# Fitting an antibody to a mixed polar and apolar surface

An apolar patch with charged borders poses a chemical problem: a binder must cover its hydrocarbon while giving a partner to any polar group it pulls out of water. The target here, an XRE family transcriptional regulator from Corynebacterium, presents such a surface to an antibody Fv.

Target sequence: MMDTISAPRFRVRPGVLDHIMRTRRLQTEEQLAAALGTNVDRLGDMRAGAPVTARMALHIATLQGDGDFIAGYCEPIAA

Starting Fv: VH: DVQLQESGPSLVKPSQTLSLTCSVTGDSIDNNFWSWIRKFPGNRLEYMGYVFLGDIKKYNPSLKSRISITRDTSKNQYYLDLNSVTTEDTATYYCANTNGDYWGQGTLVTVSA VL: DIVLTQSPATLSVTPGNSVSLSCRASQSVSSSLHWYQQKSHESPRLLIKYASTLQSGIPSRFRGRGRGTRFRLSINSVETEDFGMYFCQQFLRSPPTFGGGTKLEIK

Folding the sequences together gives this model.
């Protein structure tokens, strides 16, 4: 399934990934990537502001125990 | 450029529903998280909640089941409904995007018998 | 809820002097702390996002810093247009919350 052409796209807000590591007690980039269902290279791209899908944005919110507070973790990318 | 404008009644009686509209121009309503914020007498600000794409919503728990935020893409508008108001709901109500870049001018709503 | 405590409540300053406004969070908000200005009869205006990122169109005399629980907004050489209310806001945990504000007024 493609999340790309018409789907909203997001950028992870600054500091969010480090906050997740602290609250989930994850010590390494490998552990964080595993928790997000991705790899370390992709995680690095996300830290640098690369777009993420709505599915990833929801996953981030769910990992923090608040699946309906996506706006606190990600911001939409303007069209 | 994006502009937001609140509209609705300025006076509401206790126990009624406060209903406000935010009209958005210069961008599609589908492109942002759209929120309601209110400012009480005494300069206390409260974040009420937001909507994105109609079914992605988050409300302040202090408002519980009293609040509903909805949108109408065809009109490029989103709405606030606040049920069972009391005089403690008297405030200036703002619509804004969640990033805080765009705000309406605010509308004072007084809840009074 | 995360409580944001702003101090001082009122700050009187002569134009040309510099000031620093404080915002303290009851628990860490990482860098998800934003600063707004609100003048009488106007809507809030975003000045700083993520503790230190100056927004487009905001004069460079505004500077934000901080992380975790303690944040400051500095205004170098206050101008007459800077008088008004200043609010900090956290957007890390639901519900988002605002500080009680600092009123910047002419001395």
């Amino acid at each position: 399934m493609m999340d790309t052409i018409s789907a909203p796209r997001f950028r992870v807000r600054p500091g969010v990934l480090d906050h997740i590591m602290r609250t989930r007690r994850l010590q390494t980039e490998e552990q964080l990537a595993a928790a997000l269902g991705t790899n370390v290279d992709r995680l690095g791209d996300m830290r640098a502001g690369a777009p993420v899908t709505a599915r990833m944005a929801l996953h981030i919110a769910t990992l923090q125990g608040d699946g309906d507070f996506i706006a606190g973790y990600c911001e939409p990318i303007a069209a | 450029d994006v502009q937001l404008q609140e509209s609705g009644p300025s006076l509401v009686k206790p126990s009624q529903t406060l209903s406000l509209t935010c009209s958005v121009t210069g961008d599609s309503i589908d492109n942002n998280f759209w929120s309601w914020i209110r400012k009480f007498p005494g300069n206390r600000l409260e974040y009420m909640g937001y909507v994105f794409l109609g079914d992605i919503k988050k409300y302040n728990p202090s408002l519980k089941s009293r609040i509903s935020i909805t949108r109408d893409t065809s009109k490029n508008q989103y709405y606030l409904d606040l049920n069972s108001v009391t005089t403690e709901d008297t405030a200036t109500y703002y619509c804004a995007n969640t990033n805080g870049d765009y705000w309406g001018q605010g509308t004072l709503v007084t809840v009074s018998a | 809820d995360i409580v944001l405590t702003q101090s001082p409540a009122t700050l009187s300053v002569t134009p040309g002097n510099s000031v620093s406004l404080s915002c303290r969070a009851s628990q860490s908000v990482s860098s998800s702390l934003h600063w707004y200005q609100q003048k009488s009869h106007e809507s809030p205006r975003l000045l700083i996002k993520y503790a230190s990122t100056l927004q487009s169109g905001i004069p460079s005399r505004f500077r934000g810093r901080g992380r975790g629980t303690r944040f400051r907004l500095s205004i170098n050489s206050v101008e007459t247009e800077d008088f008004g209310m200043y609010f900090c806001q956290q957007f890390l945990r639901s519900p988002p919350t605002f500080g009680g504000g600092t009123k910047l007024e002419i001395k």

Numbering runs sequentially along each chain. Target Phe69, Ile70, Ala71 and Gly72 form the middle of the site, with Asp66 and Asp68 on one flank and Arg13 and Glu75 on another. All structures here are models, so every effect on binding is a prediction. Each variant is compared with the template, the best design up to that point.

## CDR-L3 against target Phe69

Light-chain Phe91Tyr reduces predicted binding. Phe91 rests on target Phe69, Ala71 and Gly72, whereas the tyrosine variant cannot be placed reliably. Its added hydroxyl may be hard to accommodate against these apolar residues.

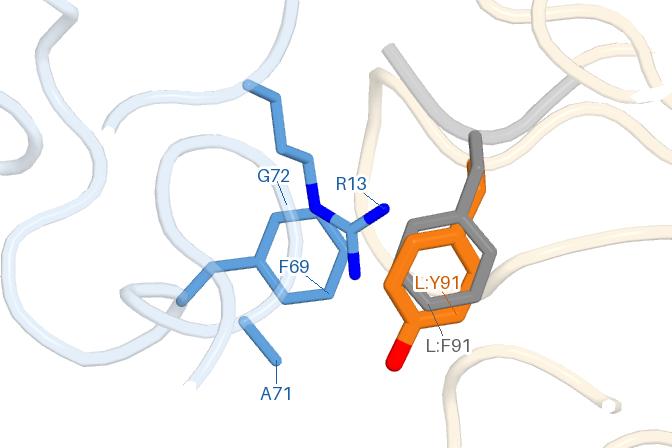
Light-chain Phe91Tyr with target Arg13, Phe69, Ala71 and Gly72; in close-ups the old side chain is gray, the new one orange and the target blue. The close-ups each come from a single predicted structure, whose polar contacts are dashed; the text goes by what most predictions agree on, which may be fewer bonds.

Light-chain Arg93Gln with Ser94Tyr is predicted to be neutral. Position 93 stays peripheral, and Tyr94 meets target Phe69 just as serine does, so the ring finds no new partner. Heavy-chain Lys58 loses its salt bridge to target Asp68 but packs against Asp66.

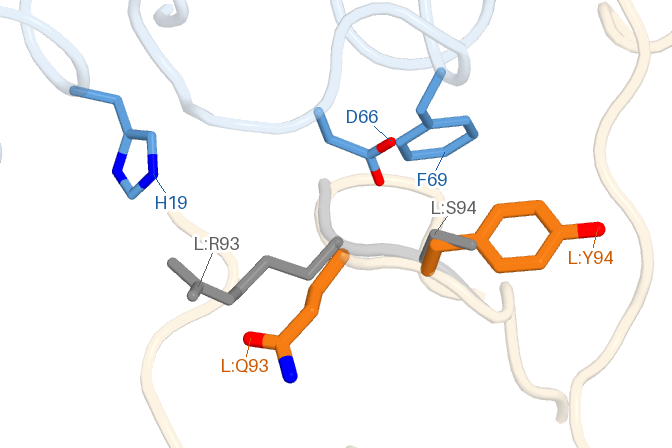
Light-chain Arg93Gln and Ser94Tyr with target His19, Asp66 and Phe69.

Light-chain Phe91Ala leaves predicted binding essentially unchanged. Alanine only grazes target Phe69 and Gly72, and heavy-chain Lys58 loses its salt bridge to Asp66. These losses do not explain the tolerance, but here removing the ring appears less costly than adding a hydroxyl.

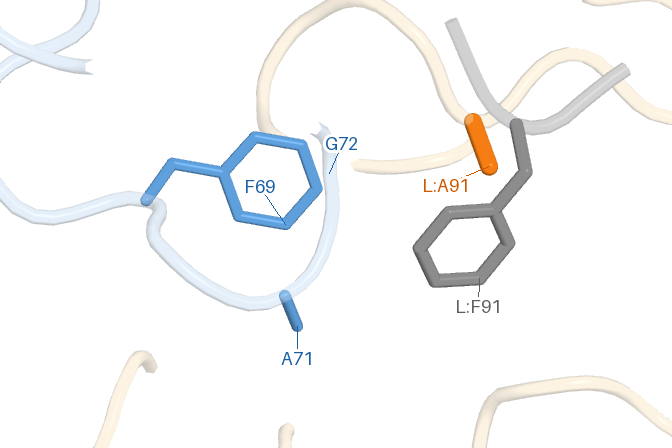
Light-chain Phe91Ala with target Phe69, Ala71 and Gly72.

## The central segment and its rim

With heavy-chain Phe33Asn and Lys58Leu together, predicted affinity falls. In the template, Phe33 contacts target Phe10, Ile70, Ala71 and Pro76, while Lys58 pairs with Asp66 and Asp68. The variant, which has no dependable pose, puts an amide on apolar surface and hydrocarbon beside acids. Either could be responsible.

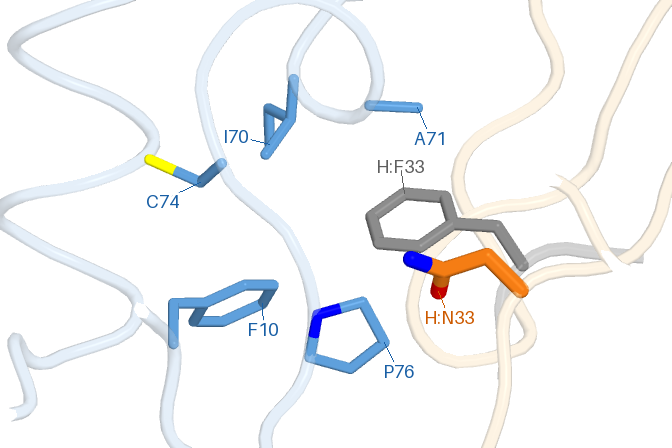
Heavy-chain Phe33Asn, laid onto the earlier pose, with target Phe10, Ile70, Ala71, Cys74 and Pro76.

Light-chain Leu92Tyr plus Arg93His makes little difference to predicted affinity. Tyr92 keeps leucine's packing on target His19 and adds hydrogen bonds to His19 and Gln64, while His93 merely brushes Phe69. Hydrogen bonds at a rim may gain little because they replace bonds to water.

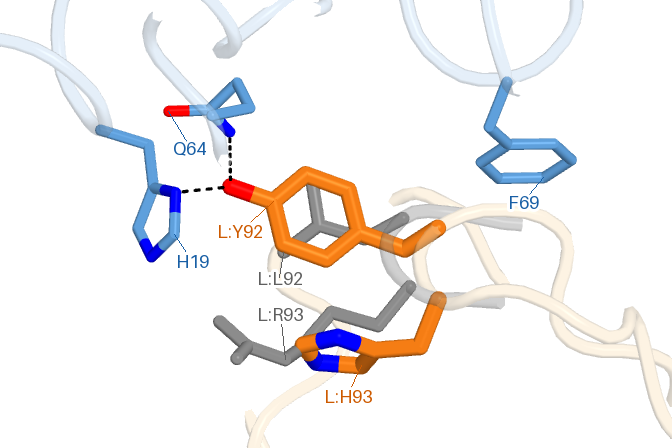
Light-chain Leu92Tyr and Arg93His with target His19, Gln64 and Phe69.

Heavy-chain Tyr50Arg is predicted to be deleterious. Tyr50 hydrogen-bonds to the backbone of target Asp68, Ile70 and Ala71 and lies against Phe69 and Ala71. With arginine the pose is uncertain; a flexible, charged side chain probably cannot reproduce this pairing of ring and hydroxyl.

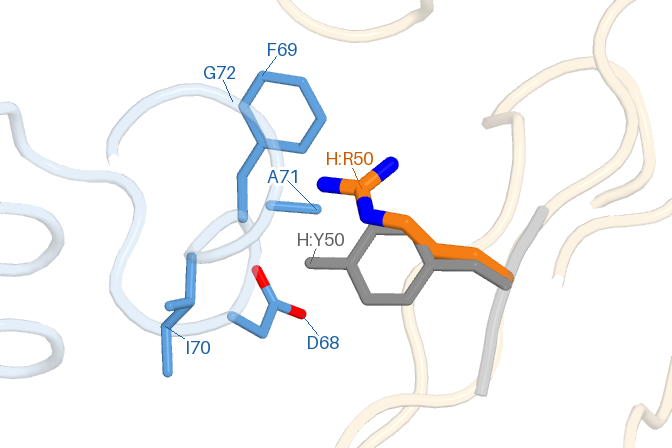
Heavy-chain Tyr50Arg, laid onto the earlier pose, with target Asp68, Phe69, Ile70, Ala71 and Gly72.

For heavy-chain Ile56Leu, predicted binding is about the same. Both isomers touch target Ile70, suggesting that either branching pattern serves, although heavy-chain Phe52 loses contact with target Pro8.

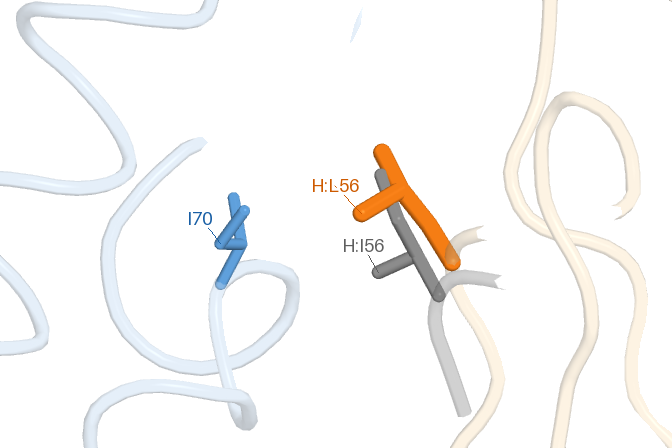
Heavy-chain Ile56Leu with target Ile70.

Combining heavy-chain Phe33Leu with light-chain Phe91Asp raises predicted affinity. Leu33 retains phenylalanine's partners, target Phe10, Ile70, Ala71 and Pro76. Asp91 exchanges the ring's apolar contacts for a salt bridge and a backbone hydrogen bond with target Arg13. Heavy-chain Phe52 and Ile56 gain packing, while Lys58 loses its salt bridges. This comparison cannot divide the credit, and both mutations enter the template.

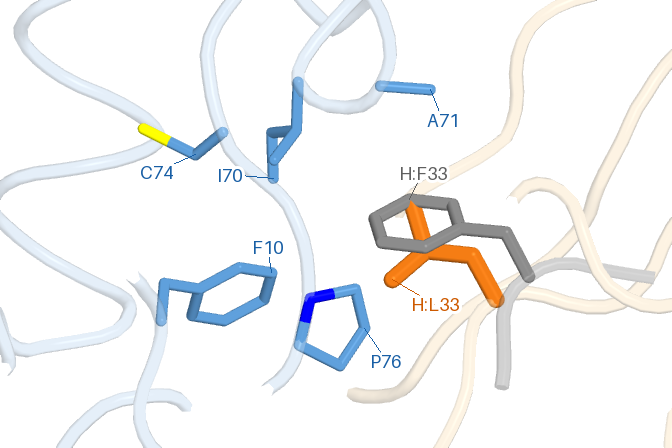
Heavy-chain Phe33Leu with target Phe10, Ile70, Ala71, Cys74 and Pro76.

## The tip of CDR-H2

Heavy-chain Leu53Val is expected to give a weaker binder. Leu53 now lies against target Ala7, but valine holds no lasting contact. Being one carbon shorter, it probably lacks the reach.

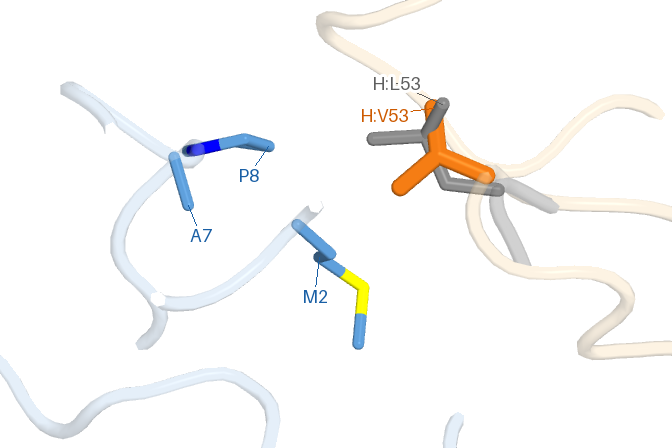
Heavy-chain Leu53Val with target Met2, Ala7 and Pro8.

With heavy-chain Gly54Trp, the modelled interface improves. Glycine scarcely touches target Met1, whereas the indole packs against Ala7 and Ala54, plausibly covering apolar surface that was going unused. Heavy-chain Lys58 also recovers its salt bridge to target Asp66. Trp54 is carried forward.

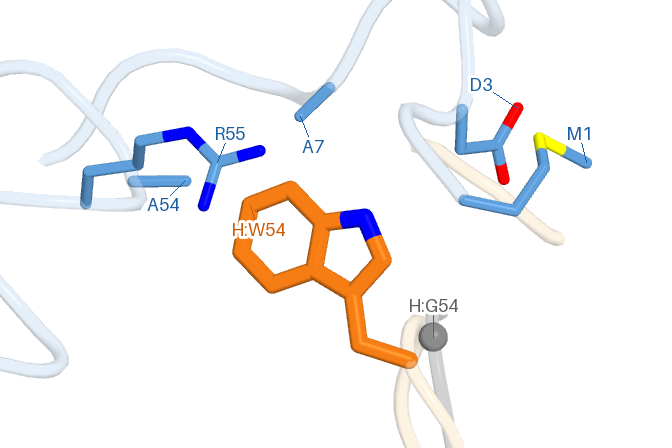
Heavy-chain Gly54Trp with target Met1, Asp3, Ala7, Ala54 and Arg55.

## The charged flanks and the surface between them

Light-chain Tyr50Trp sharply lowers predicted affinity. Tyr50 hydrogen-bonds to target Arg13 and Glu75 and packs against both, as well as Pro14. No trustworthy pose emerges with tryptophan, which is bulkier and lacks a hydroxyl able to both donate and accept hydrogen bonds.

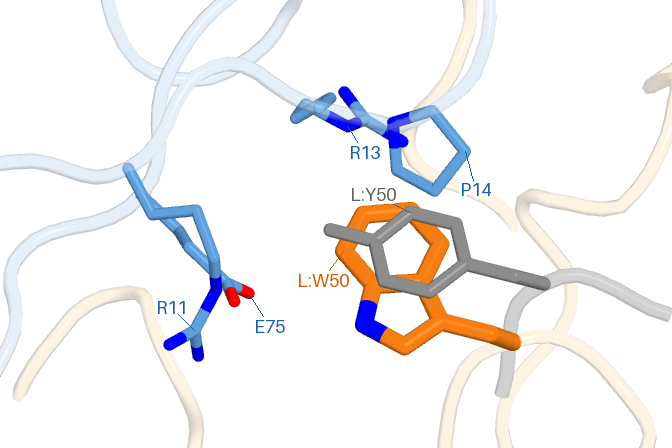
Light-chain Tyr50Trp with target Arg11, Arg13, Pro14 and Glu75.

The modelled interface deteriorates greatly with heavy-chain Ile56Arg. Ile56 sits against target Asp68 and Ile70, and the arginine variant has no settled pose. Despite the nearby acid, the tolerance of leucine suggests that this position suits compact hydrocarbon. A new cation might also repel heavy-chain Lys58.

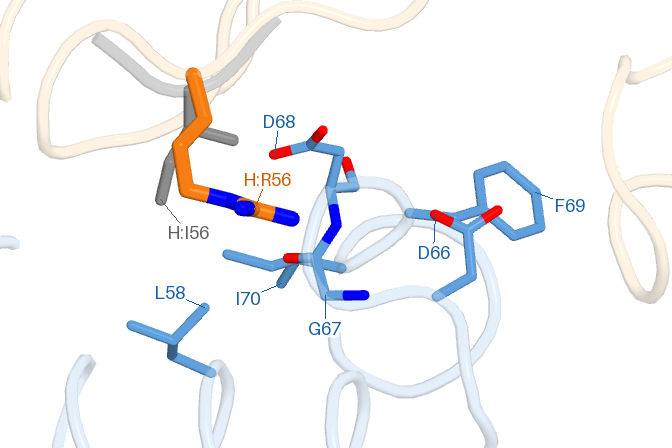
Heavy-chain Ile56Arg, laid onto the earlier pose, with target Leu58, Asp66, Gly67, Asp68, Phe69 and Ile70.

Light-chain Asp91Phe, a reversion, is predicted to be beneficial. Target Arg13 loses its bonds to Asp91 and light-chain His34, but the ring again covers Phe69, Ala71 and Gly72, and light-chain Lys49 forms a salt bridge with target Glu75. Apolar packing appears preferable to burying a carboxylate here. This points to heavy-chain Leu33 as the source of the earlier paired gain, though Trp54 has since changed the background. Phe91 returns to the template.

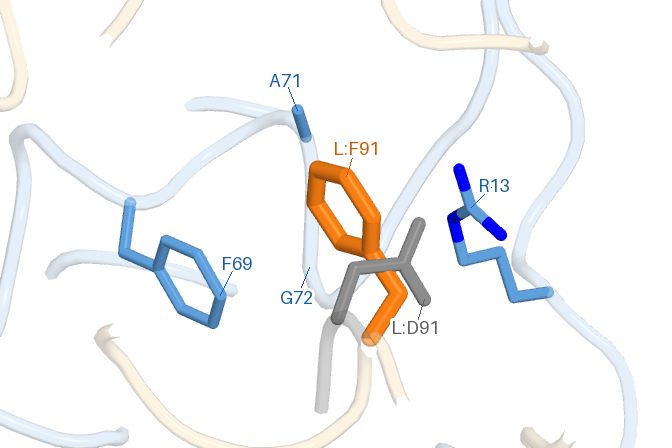
Light-chain Asp91Phe with target Arg13, Phe69, Ala71 and Gly72.

Heavy-chain Lys58Arg is expected to make a much weaker binder. Lys58 pairs with target Asp66 and packs along Asp68 and Phe69; with arginine, the placement is unreliable. Since the charge is conserved, the broad guanidinium group may fit poorly where a slender lysine fits.

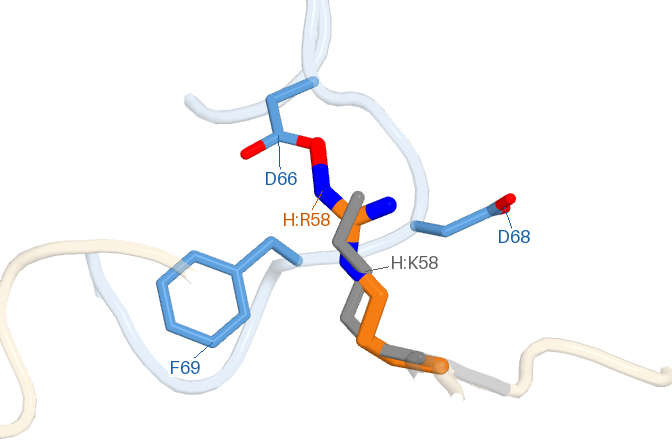
Heavy-chain Lys58Arg with target Asp66, Asp68 and Phe69.

Heavy-chain Asp30Glu together with Tyr50Ile markedly reduces predicted binding. Asp30 only skims target Pro8, while Tyr50 bonds to the backbone of the central segment. The variant yields no credible pose. Isoleucine cannot make those hydrogen bonds and is the likelier cause, as the Tyr50Arg result also suggests, but the mutations are not separated.

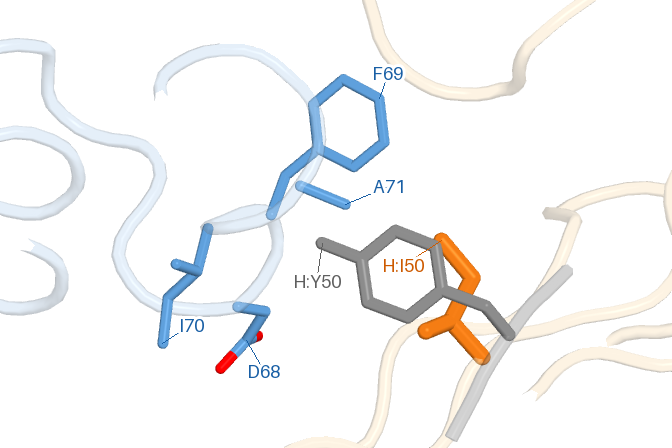
Heavy-chain Tyr50Ile with target Asp68, Phe69, Ile70 and Ala71.

## The edges at target His19 and Pro76

Predicted affinity rises with light-chain Arg93Trp. Arginine makes only glancing contact with target His19 and Phe69, whereas tryptophan packs against His19. The broad indole may cover surface that glutamine and histidine, each tried in a neutral pair, do not reach. Heavy-chain Asn99 also gains packing on target Pro76. Trp93 joins the template.

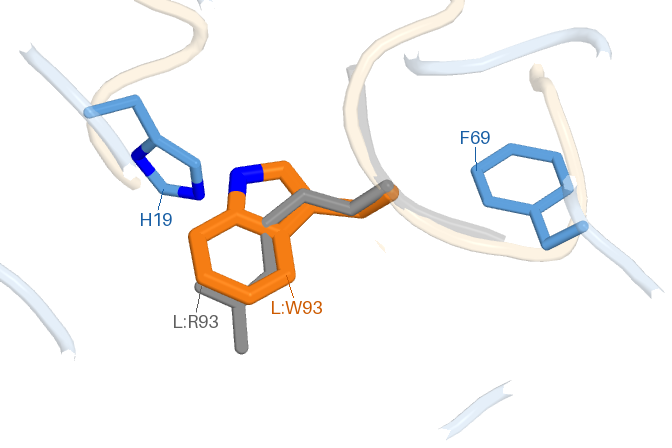
Light-chain Arg93Trp with target His19 and Phe69.

Heavy-chain Asn99Ala is predicted to be strongly deleterious. Asn99 packs against target Pro76 and hydrogen-bonds to its backbone, while alanine keeps no stable contact. Light-chain Tyr50 also loses packing on target Glu75, suggesting that the amide helps secure this edge.

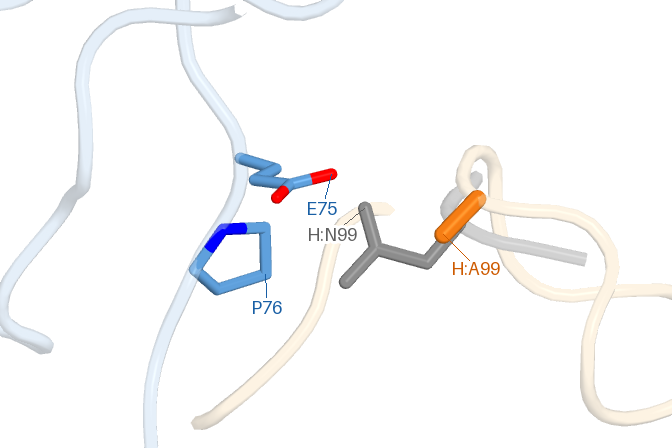
Heavy-chain Asn99Ala with target Glu75 and Pro76.

## What the target wants

The best design carries heavy-chain Phe33Leu and Gly54Trp with light-chain Arg93Trp. It has a confidently modelled interface and is predicted to bind far better than the starting Fv.

Final Fv: VH: DVQLQESGPSLVKPSQTLSLTCSVTGDSIDNNLWSWIRKFPGNRLEYMGYVFLWDIKKYNPSLKSRISITRDTSKNQYYLDLNSVTTEDTATYYCANTNGDYWGQGTLVTVSA VL: DIVLTQSPATLSVTPGNSVSLSCRASQSVSSSLHWYQQKSHESPRLLIKYASTLQSGIPSRFRGRGRGTRFRLSINSVETEDFGMYFCQQFLWSPPTFGGGTKLEIK

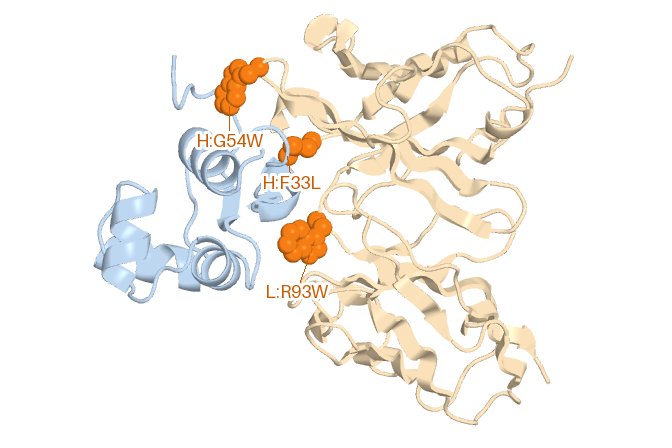
The final complex, with the target pale blue, the binder pale orange and side chains that differ from the start as orange spheres.

The predictions favor keeping the polar anchors precise: heavy-chain Tyr50 on the backbone of the target's central segment, heavy-chain Lys58 beside Asp66, heavy-chain Asn99 at Pro76, and light-chain Tyr50 at Arg13 and Glu75.

Around these, they favor apolar side chains. On the heavy chain, that means leucine at 33 against target Phe10 and Pro76, leucine at 53 reaching Ala7, and isoleucine or leucine at 56. Light-chain 91 suits phenylalanine, though alanine is tolerated in the starting background. Tryptophan pays off where the original residue makes little contact, at heavy-chain 54 by target Ala7 and Ala54 and at light-chain 93 by His19.

The models argue against arginine at heavy-chain 50, 56 or 58 despite the neighboring acids, against shortening heavy-chain 53 or 99, against tryptophan at light-chain 50, and against tyrosine or aspartate at light-chain 91.